# Side-chain changes in a minibinder against a transcriptional regulator

The target is a transcriptional regulator from Alphaproteobacteria, or possibly one domain of it.

Target sequence: MENASYGQFCPVSMAAEVIGGRWTVLILREMLCGSTRFNDLRRGVPRMSPSLLSKRLKELEQSGVVQTAPTPSGVLEYRLTAAGEALRPVVMAIGGWGQAWIESQVSLRNLDPSLLMWDMRRHLRPEPLPPRRCMIQFLYPELPQARQAWWLVVDGGAVDLCSQARRDSSLCAICVMGGPQ

Starting binder sequence: MPRPITLRLEPAPAGPRPRNRLRVDVTIWVDGETHRFRVLVPFRSSDSGPPGIVLYDPKGKQILAARGGDFGVDPDDLERELRDDAEVVEVVR

This is the structural model for those sequences.
């Protein structure tokens, strides 16, 4: 053991070496919500650079918290191990503490609803909607123009989130054109 | 034959808009019909919590319940928590 200053017999210190890096708890939150694909993880931590996300995922894999596996299509999935899933009550407790004790310093200029919208996509129930394409636009007129418009598109039971900045799916292309069809 | 979707939202109380609420204009487009709503949702403060929204179909079934940054919460539990906080300010045409 090279450095005893972190109390090598202190389980909190040992855990902090794994989950205490910047962004790491937010990555874990997104994975605990069920995201497994790199680009979905990016949407759950939207201010994080892709290179740093890749680095953090590799560190979590080396720590035994995350495992990676290719799907049959060759797309890489990142999944929580049993040790990673055991962090669920810890991340929930962090969120509870933050909700109870931390006042937001976010101004309207700096507010980014992308995480709220990503969570909305995750929780939208398509079953009550008609079996045809539905589009739900969310417009935040108090925000800068680049962050004002967001769409949830429901088609064939699939739900996708589109924004002015994302045009990489056929559903998102329709949203950019400003209407159904 | 598909049914129109109508947001069922609760009227907002009269009074000045709280500084910790975010205005959201919601438009639903189904089969060429458009419905527009203006919703105030709380966003993070010491007493109001993170922003959240609940949407219902015309029969009262939950279409959506979400709160930014929340996780591990059953959407039905979240709906119960949010339903008294969700507000409709007006229907905008």
């Amino acid at each position: 053991m090279e450095n005893a200053s972190y109390g090598q017999f202190c389980p909190v210190s040992m855990a902090a070496e794994v989950i205490g890096g910047r962004w790491t708890v937010l990555i874990l939150r997104e994975m605990l919500c069920g995201s497994t694909r790199f680009n979905d993880l990016r949407r759950g931590v939207p201010r994080m650079s892709p290179s740093l996300l890749s680095k953090r995922l590799k560190e979590l894999e080396q720590s035994g918290v995350v495992q990676t596996a290719p799907t049959p299509s060759g797309v890489l999935e990142y999944r929580l191990t049993a040790a990673g899933e055991a962090l669920r009550p810890v991340v929930m407790a962090i969120g509870g503490w933050g909700q109870a004790w931390i006042e937001s310093q976010v101004s309207l200029r700096n507010l980014d609803p992308s995480l709220l919208m990503w969570d909305m996509r995750r929780h939208l129930r398509p079953e009550p909607l008609p079996p045809r394409r539905c589009m739900i636009q969310f417009l935040y007129p108090e925000l800068p123009q680049a962050r004002q418009a967001w769409w949830l598109v429901v088609d064939g039971g699939a739900v996708d989130l589109c924004s002015q900045a994302r045009r990489d799916s056929s559903l998102c292309a329709i949203c950019v054109m400003g209407g159904p069809q | 034959m598909p049914r129109p979707i109508t947001l069922r939202l609760e009227p907002a109380p009269a009074g000045p808009r709280p500084r910790n609420r975010l205005r959201v204009d919601v438009t639903i487009w189904v089969d060429g019909e458009t419905h527009r709503f203006r919703v105030l949702v709380p966003f993070r403060s010491s007493d109001s919590g993170p922003p959240g929204i609940v949407l219902y179909d015309p029969k009262g079934k939950q279409i959506l319940a979400a709160r930014g940054g929340d996780f591990g919460v059953d959407p039905d539990d979240l709906e119960r928590e949010l339903r008294d906080d969700a507000e409709v300010v007006e229907v905008v045409r």

Every structure and binding outcome described here comes from computational prediction rather than measurement.

## V24T/V26Y/F43L/I63F

The variant V24T/V26Y/F43L/I63F is predicted to bind worse than the starting design, which remains the current lead. Originally, Val24 and Val26 on the binder's second strand rest against target Phe138, and Ile63 on its fifth strand meets target Leu124 and Leu129. Binder loop residue Phe43 only grazes the target. The variant cannot be placed reliably, so its contacts are unknown. The new rings may crowd sites suited to smaller side chains.

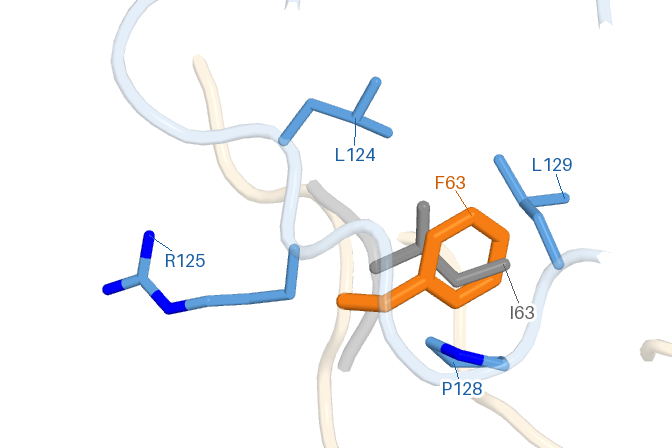
I63F beside target Leu124, Arg125, Pro128 and Leu129, with the old side chain gray, the new one orange and target residues blue. Here and below, any dashes link polar atoms that lie close in one sampled model; the description keeps to bonds found in a majority of the models.

## L22I/G72F

With L22I/G72F the modelled interface improves, and this variant becomes the current lead. On the binder's second strand, Leu22 touches target Leu111 and Tyr140, whereas Ile22 meets Leu108, Tyr140 and Leu143. Binder loop residue Gly72 has no lasting contact, but Phe72 reaches target Arg47. The binder shifts, and its Phe71 leaves target Cys33 and Met92. Added nonpolar contact may explain the gain, although the two mutations cannot be separated.

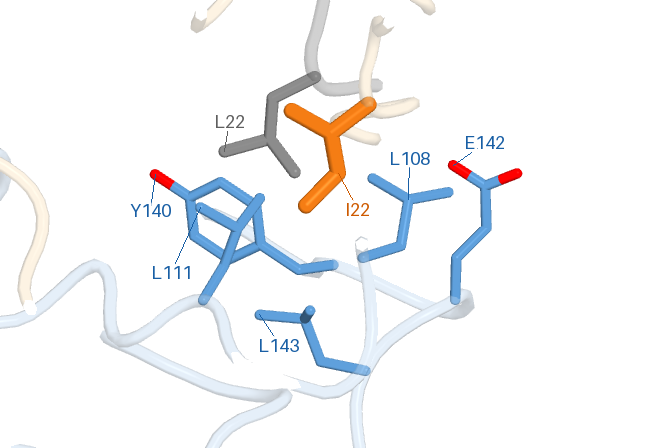
L22I with target Leu108, Leu111, Tyr140 and Leu143.

## D25F/V30G

Predicted binding is far worse after D25F/V30G, and neither mutation is kept. In the current lead, binder Asp25 pairs its backbone with target Leu139, while Val30, further along the same strand, lies against target Pro130 and Cys134. No dependable pose emerges for the variant. Glycine removes a packing side chain and makes a strand more flexible, which could loosen the pairing, but Phe25 may also contribute.

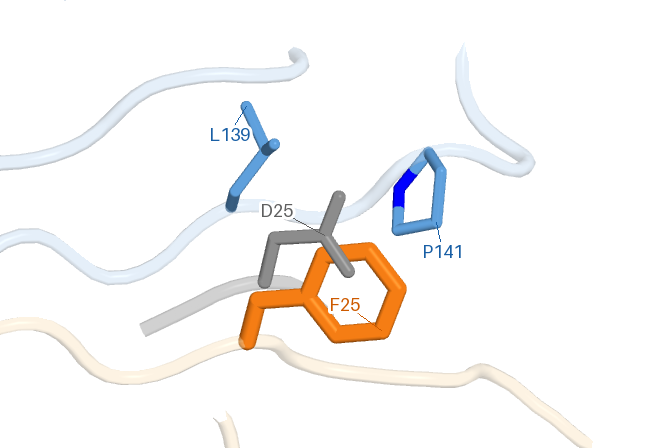
D25F with target Leu139 and Pro141.

## V26I/S45R/Q62L/G68F

The combination V26I/S45R/Q62L/G68F is predicted to bind far better and becomes the current lead. Binder loop residue Gly68 has no stable partner, whereas Phe68 settles against target Leu111, Pro113 and Leu116. Binder Ile26 keeps valine's contact with target Phe138, and the new loop residues Arg45 and Leu62 only brush the target.

As the pose shifts, binder Arg17 gains a salt bridge to target Glu142, and binder Phe43 and Ile63 reach target Ser107 and Leu124, respectively. Covering a nonpolar patch with the Phe68 ring is a plausible source of the gain, but all four mutations arrive together.

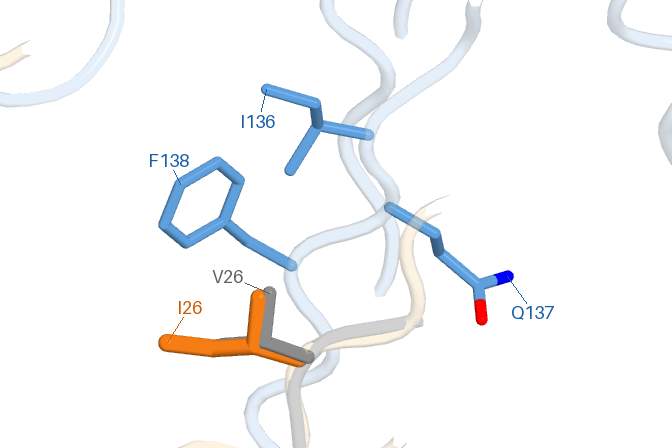
V26I with target Ile136, Gln137 and Phe138.

## V24I/D25A/L55T/F71Y

The modelled interface deteriorates sharply with V24I/D25A/L55T/F71Y, so the current lead stands. Binder Ile24 still meets target Phe138 and Tyr140, and binder Ala25 retains the backbone bond to target Leu139. On the binder's fourth strand, Thr55 loses leucine's faint contact with target Ile136. Binder loop residue Tyr71 keeps target Leu115 but, unlike Phe71, misses Arg29. These modest changes do not explain so large a decline.

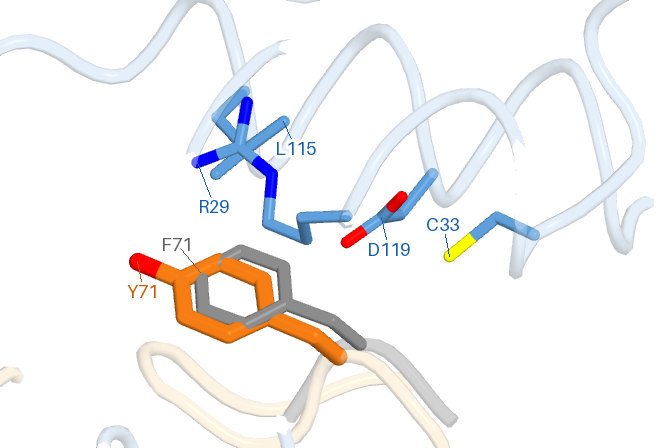
F71Y with target Arg29, Cys33, Leu115 and Asp119.

## R23D/F68L/D70N/D74N

R23D/F68L/D70N/D74N is predicted to bind much worse and is set aside. On the binder's second strand, Asp23 keeps arginine's backbone hydrogen bond to target Glu142 but brings a negative charge close to that acidic side chain. Binder Leu68 merely skims target Leu116, abandoning most of the patch that Phe68 covers. The binder's loop positions 70 and 74 remain marginal. Charge repulsion and lost packing are both likely contributors.

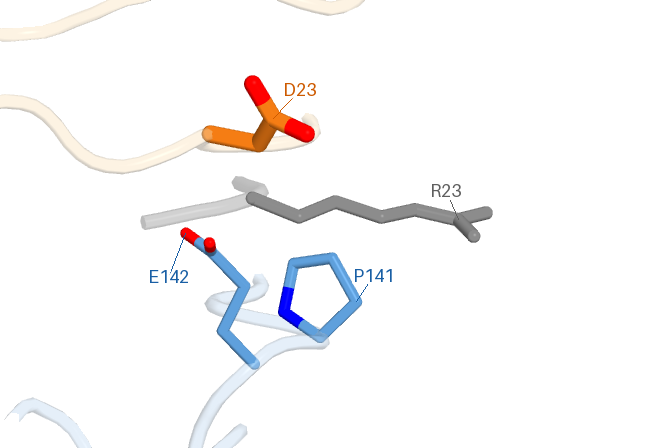
R23D with target Pro141 and Glu142.

## F43L/F72I

With F43L/F72I, predicted binding worsens, and both phenylalanines are retained. In the current lead, binder Phe43 lies across target Val106, Ser107, Leu108 and Leu111. Binder Phe72 now sits among target Arg29, Leu32, Cys33, Val91 and Met92. Leucine and isoleucine make only glancing contacts at these sites, suggesting that hydrophobicity is insufficient without the reach and breadth of a ring.

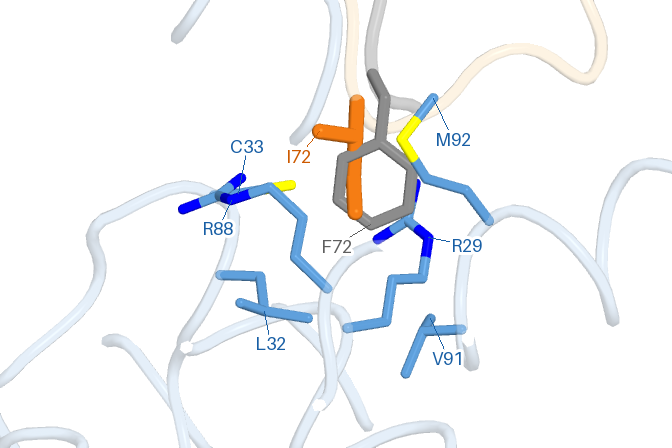
F72I with target Arg29, Leu32, Cys33, Arg88, Val91 and Met92.

## R45M/L55V

The modelled interface deteriorates with R45M/L55V, leaving the current lead in place. Binder Met45 rests against target Gln99, which arginine only brushes, while binder Val55 loses leucine's light touch on target Ile136. Elsewhere, binder Arg17 and Phe68 part from target Glu142 and Pro113, respectively. These losses may outweigh the local gain.

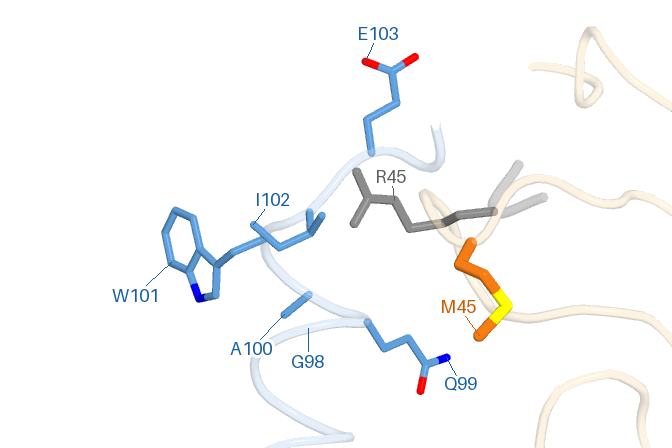
R45M beside the target segment from Gly98 to Glu103.

## D31L/R45W

The pair D31L/R45W is predicted to bind worse and is not carried forward. Binder Trp45 makes fuller contact with target Gln99 than arginine does. In the loop after the binder's second strand, Leu31 preserves aspartate's contact with target Pro130 but cannot form its salt bridge to Arg132. The extra packing apparently fails to repay the lost charge pair.

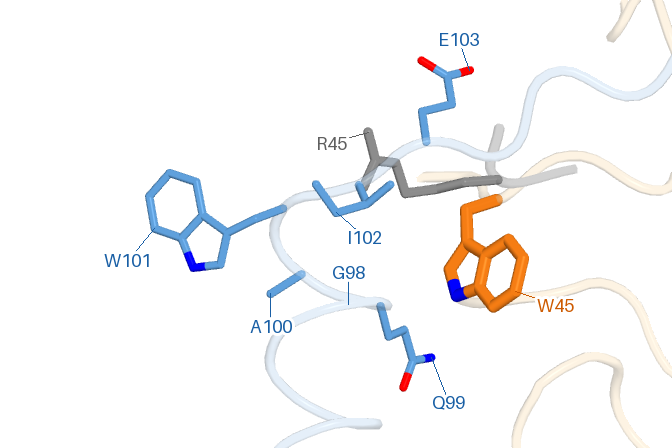
R45W beside target Gln99 and its neighbours from Gly98 to Glu103.

## V24A/L64A

After V24A/L64A the design is predicted to bind worse, so the current lead is unchanged. Binder Ala24 keeps target Tyr140 but loses valine's contact with Phe138. On the binder's fifth strand, Ala64 still touches target Met120 and Leu124, as leucine does. Binder Ile53 and Leu55 also come against target Met120, yet the small alanines probably leave this nonpolar surface less well filled.

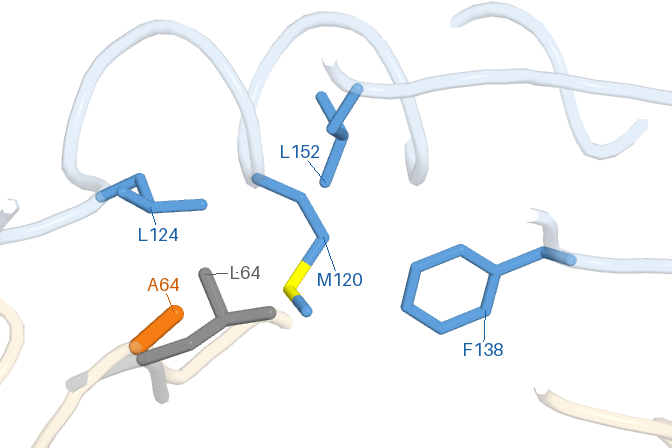
L64A with target Met120, Leu124, Phe138 and Leu152.

## R19F/R45I

R19F/R45I brings a large deterioration of the modelled interface and is dropped. The binder's loop residues Arg19 and Arg45 lightly touch target Leu108 and Gln99, respectively, and neither replacement finds a lasting partner. Binder Phe43 also loses target Ser107, and binder Phe68 loses target Leu111 and Pro113. Peripheral residues may therefore influence how the aromatic loops are seated.

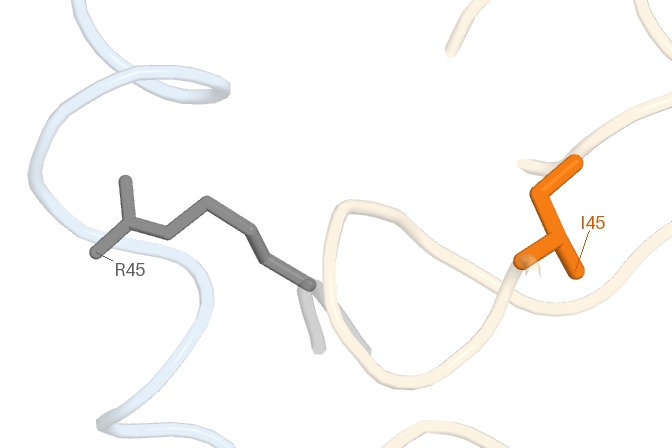
R45I, with the old binder laid onto the new pose and no target residue near enough to draw.

## W29L/F43H/I63T/L64Y

The variant W29L/F43H/I63T/L64Y is predicted to bind far worse, and the current lead stays. Before mutation, binder Trp29 covers target Met135 and Gln137, and binder Phe43 covers the target loop around Leu108. Binder Ile63 and Leu64 together meet target Met120, Leu124, Pro128 and Leu129. The variant has no trustworthy pose to compare. Changing size or polarity at so many packing sites probably disrupts the fit.

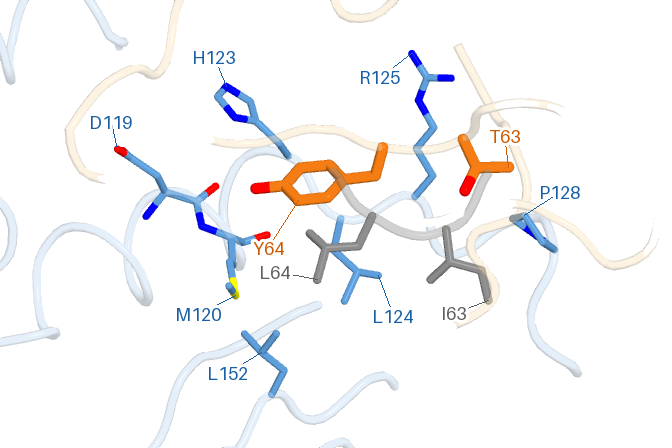
L64Y and I63T near target Met120, His123, Leu124 and Pro128, with the variant laid onto the earlier design's pose.

## V41I/F71S

With V41I/F71S the binder is predicted to bind better, and both mutations enter the current lead. Position 41, on the binder's third strand, has no persistent target contact before or after. Binder Ser71 trades phenylalanine's packing against target Arg29 and Leu115 for a hydrogen bond to Asp119. Binder Arg44 gains contact with target Val106, and binder Arg45 gains a backbone hydrogen bond to target Glu103. A small hydroxyl group suits a neighbouring carboxylate, although Ile41 could also help indirectly.

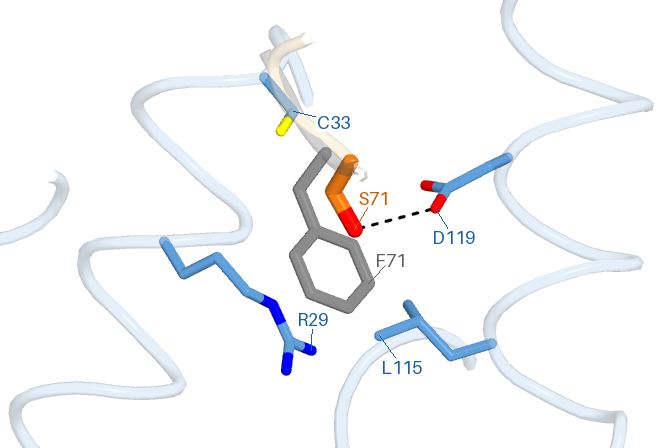
F71S with target Arg29, Cys33, Leu115 and Asp119.

## I28E/L64I

The modelled interface deteriorates greatly with I28E/L64I, and neither mutation is retained. On the binder's second strand, Ile28 lies against target Ile136, whereas Glu28 only grazes Met135. Binder Ile64 keeps leucine's partners. The pose shifts, drawing binder Ile22 away from target Leu111 and Leu143. The likelier cause is the carboxylate, which is costly to remove from water at a nonpolar site.

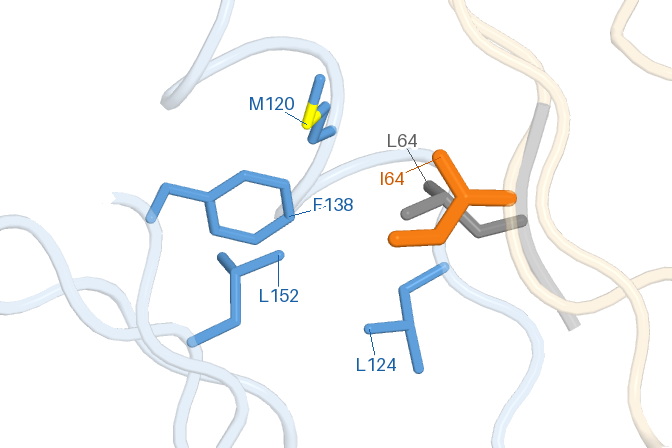
L64I with target Met120, Leu124, Phe138 and Leu152.

## D25E/A66P/S71A/V73I

D25E/A66P/S71A/V73I is predicted to bind worse and does not replace the current lead. Binder Ala71 lacks the hydroxyl that bonds to target Asp119, and binder Ile73 loses valine's slight contact with target His123. Binder Glu25 and Pro66 maintain contact with target Leu139 and Met120, respectively, but the salt bridge from binder Asp31 to target Arg132 disappears. Lost polar bonds may be responsible, and proline may also strain the fifth strand.

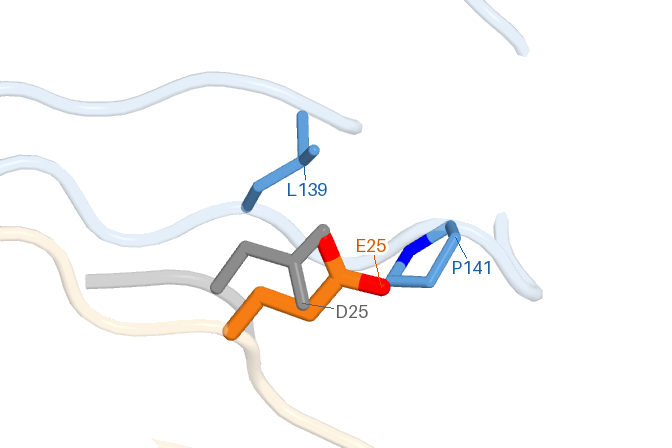
D25E with target Leu139 and Pro141.

## I22V/P75T

Predicted binding is worse for I22V/P75T, so the current lead holds. Binder Val22, one carbon smaller than isoleucine, keeps target Leu108, Leu111 and Tyr140 but no longer reaches Leu143. In the binder's helix, Thr75 meets target Arg125 in place of proline's partner, His123. Reduced reach or a reseated helix could account for the result.

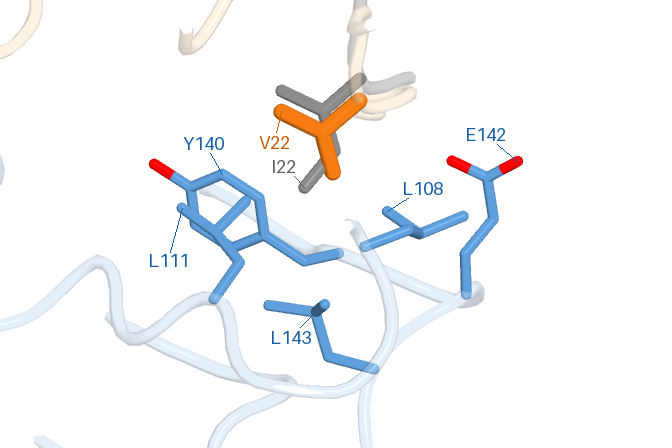
I22V with target Leu108, Leu111, Tyr140 and Leu143.

## F43K/D57T

With F43K/D57T the modelled interface deteriorates severely, and the variant is discarded. Binder Lys43 retains only a faint touch on target Val106, giving up phenylalanine's contacts with Ser107, Leu108 and Leu111. Binder loop residue Thr57 meets target Pro128, as aspartate does. Replacing a ring with a flexible, charged chain on a largely nonpolar patch is the more probable cause.

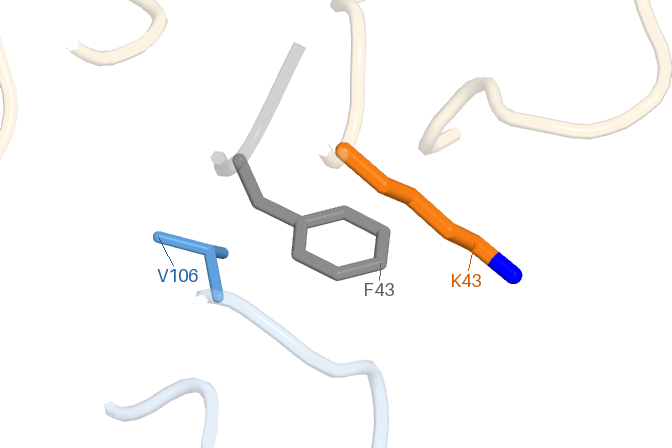
F43K near target Val106, with the old binder laid onto the new pose.

## The resulting design

The best design overall carries L22I/V26I/V41I/S45R/Q62L/G68F/F71S/G72F. It is predicted to bind far better than the starting design, and its interface is modelled with confidence.

Final binder sequence: MPRPITLRLEPAPAGPRPRNRIRVDITIWVDGETHRFRVLIPFRRSDSGPPGIVLYDPKGKLILAARFGDSFVDPDDLERELRDDAEVVEVVR

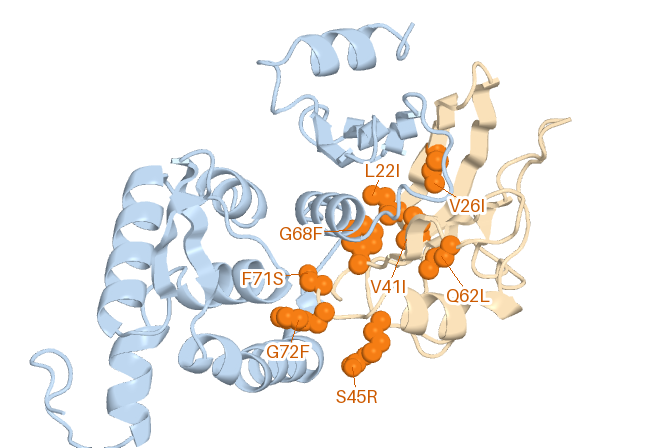
The whole final complex, with the target pale blue, the binder pale orange and side chains that differ from the start as orange spheres.

## What the predictions favor

Every variant combines mutations, so preferences at single positions are inferences. The predictions favor a binder strand whose positions 25, 27 and 29 pair through the backbone with target Leu139, Gln137 and Met135. Branched nonpolar side chains at binder positions 22, 24, 26 and 28 cover target Ile136, Phe138, Tyr140 and nearby leucines. Binder Ile63 and Leu64 extend this packing around target Met120 and Leu124.

The binder's loops fare best with phenylalanine at position 43 against target Val106 and Leu108, at 68 against target Leu111, Pro113 and Leu116, and at 72 against target Leu32, Cys33, Val91 and Met92. Polar partners complete the interface: binder Arg17 with target Glu142, binder Asp31 with target Arg132, and binder Ser71 with target Asp119.

The predictions disfavor shrinking these rings or the strand's packing side chains, placing charges at binder positions 28 or 43, and putting an acid at binder position 23 beside target Glu142. Hydrophobic replacements for binder Arg45 appear only in variants predicted to bind worse, so added nonpolar bulk seems most useful where the target offers a matching patch.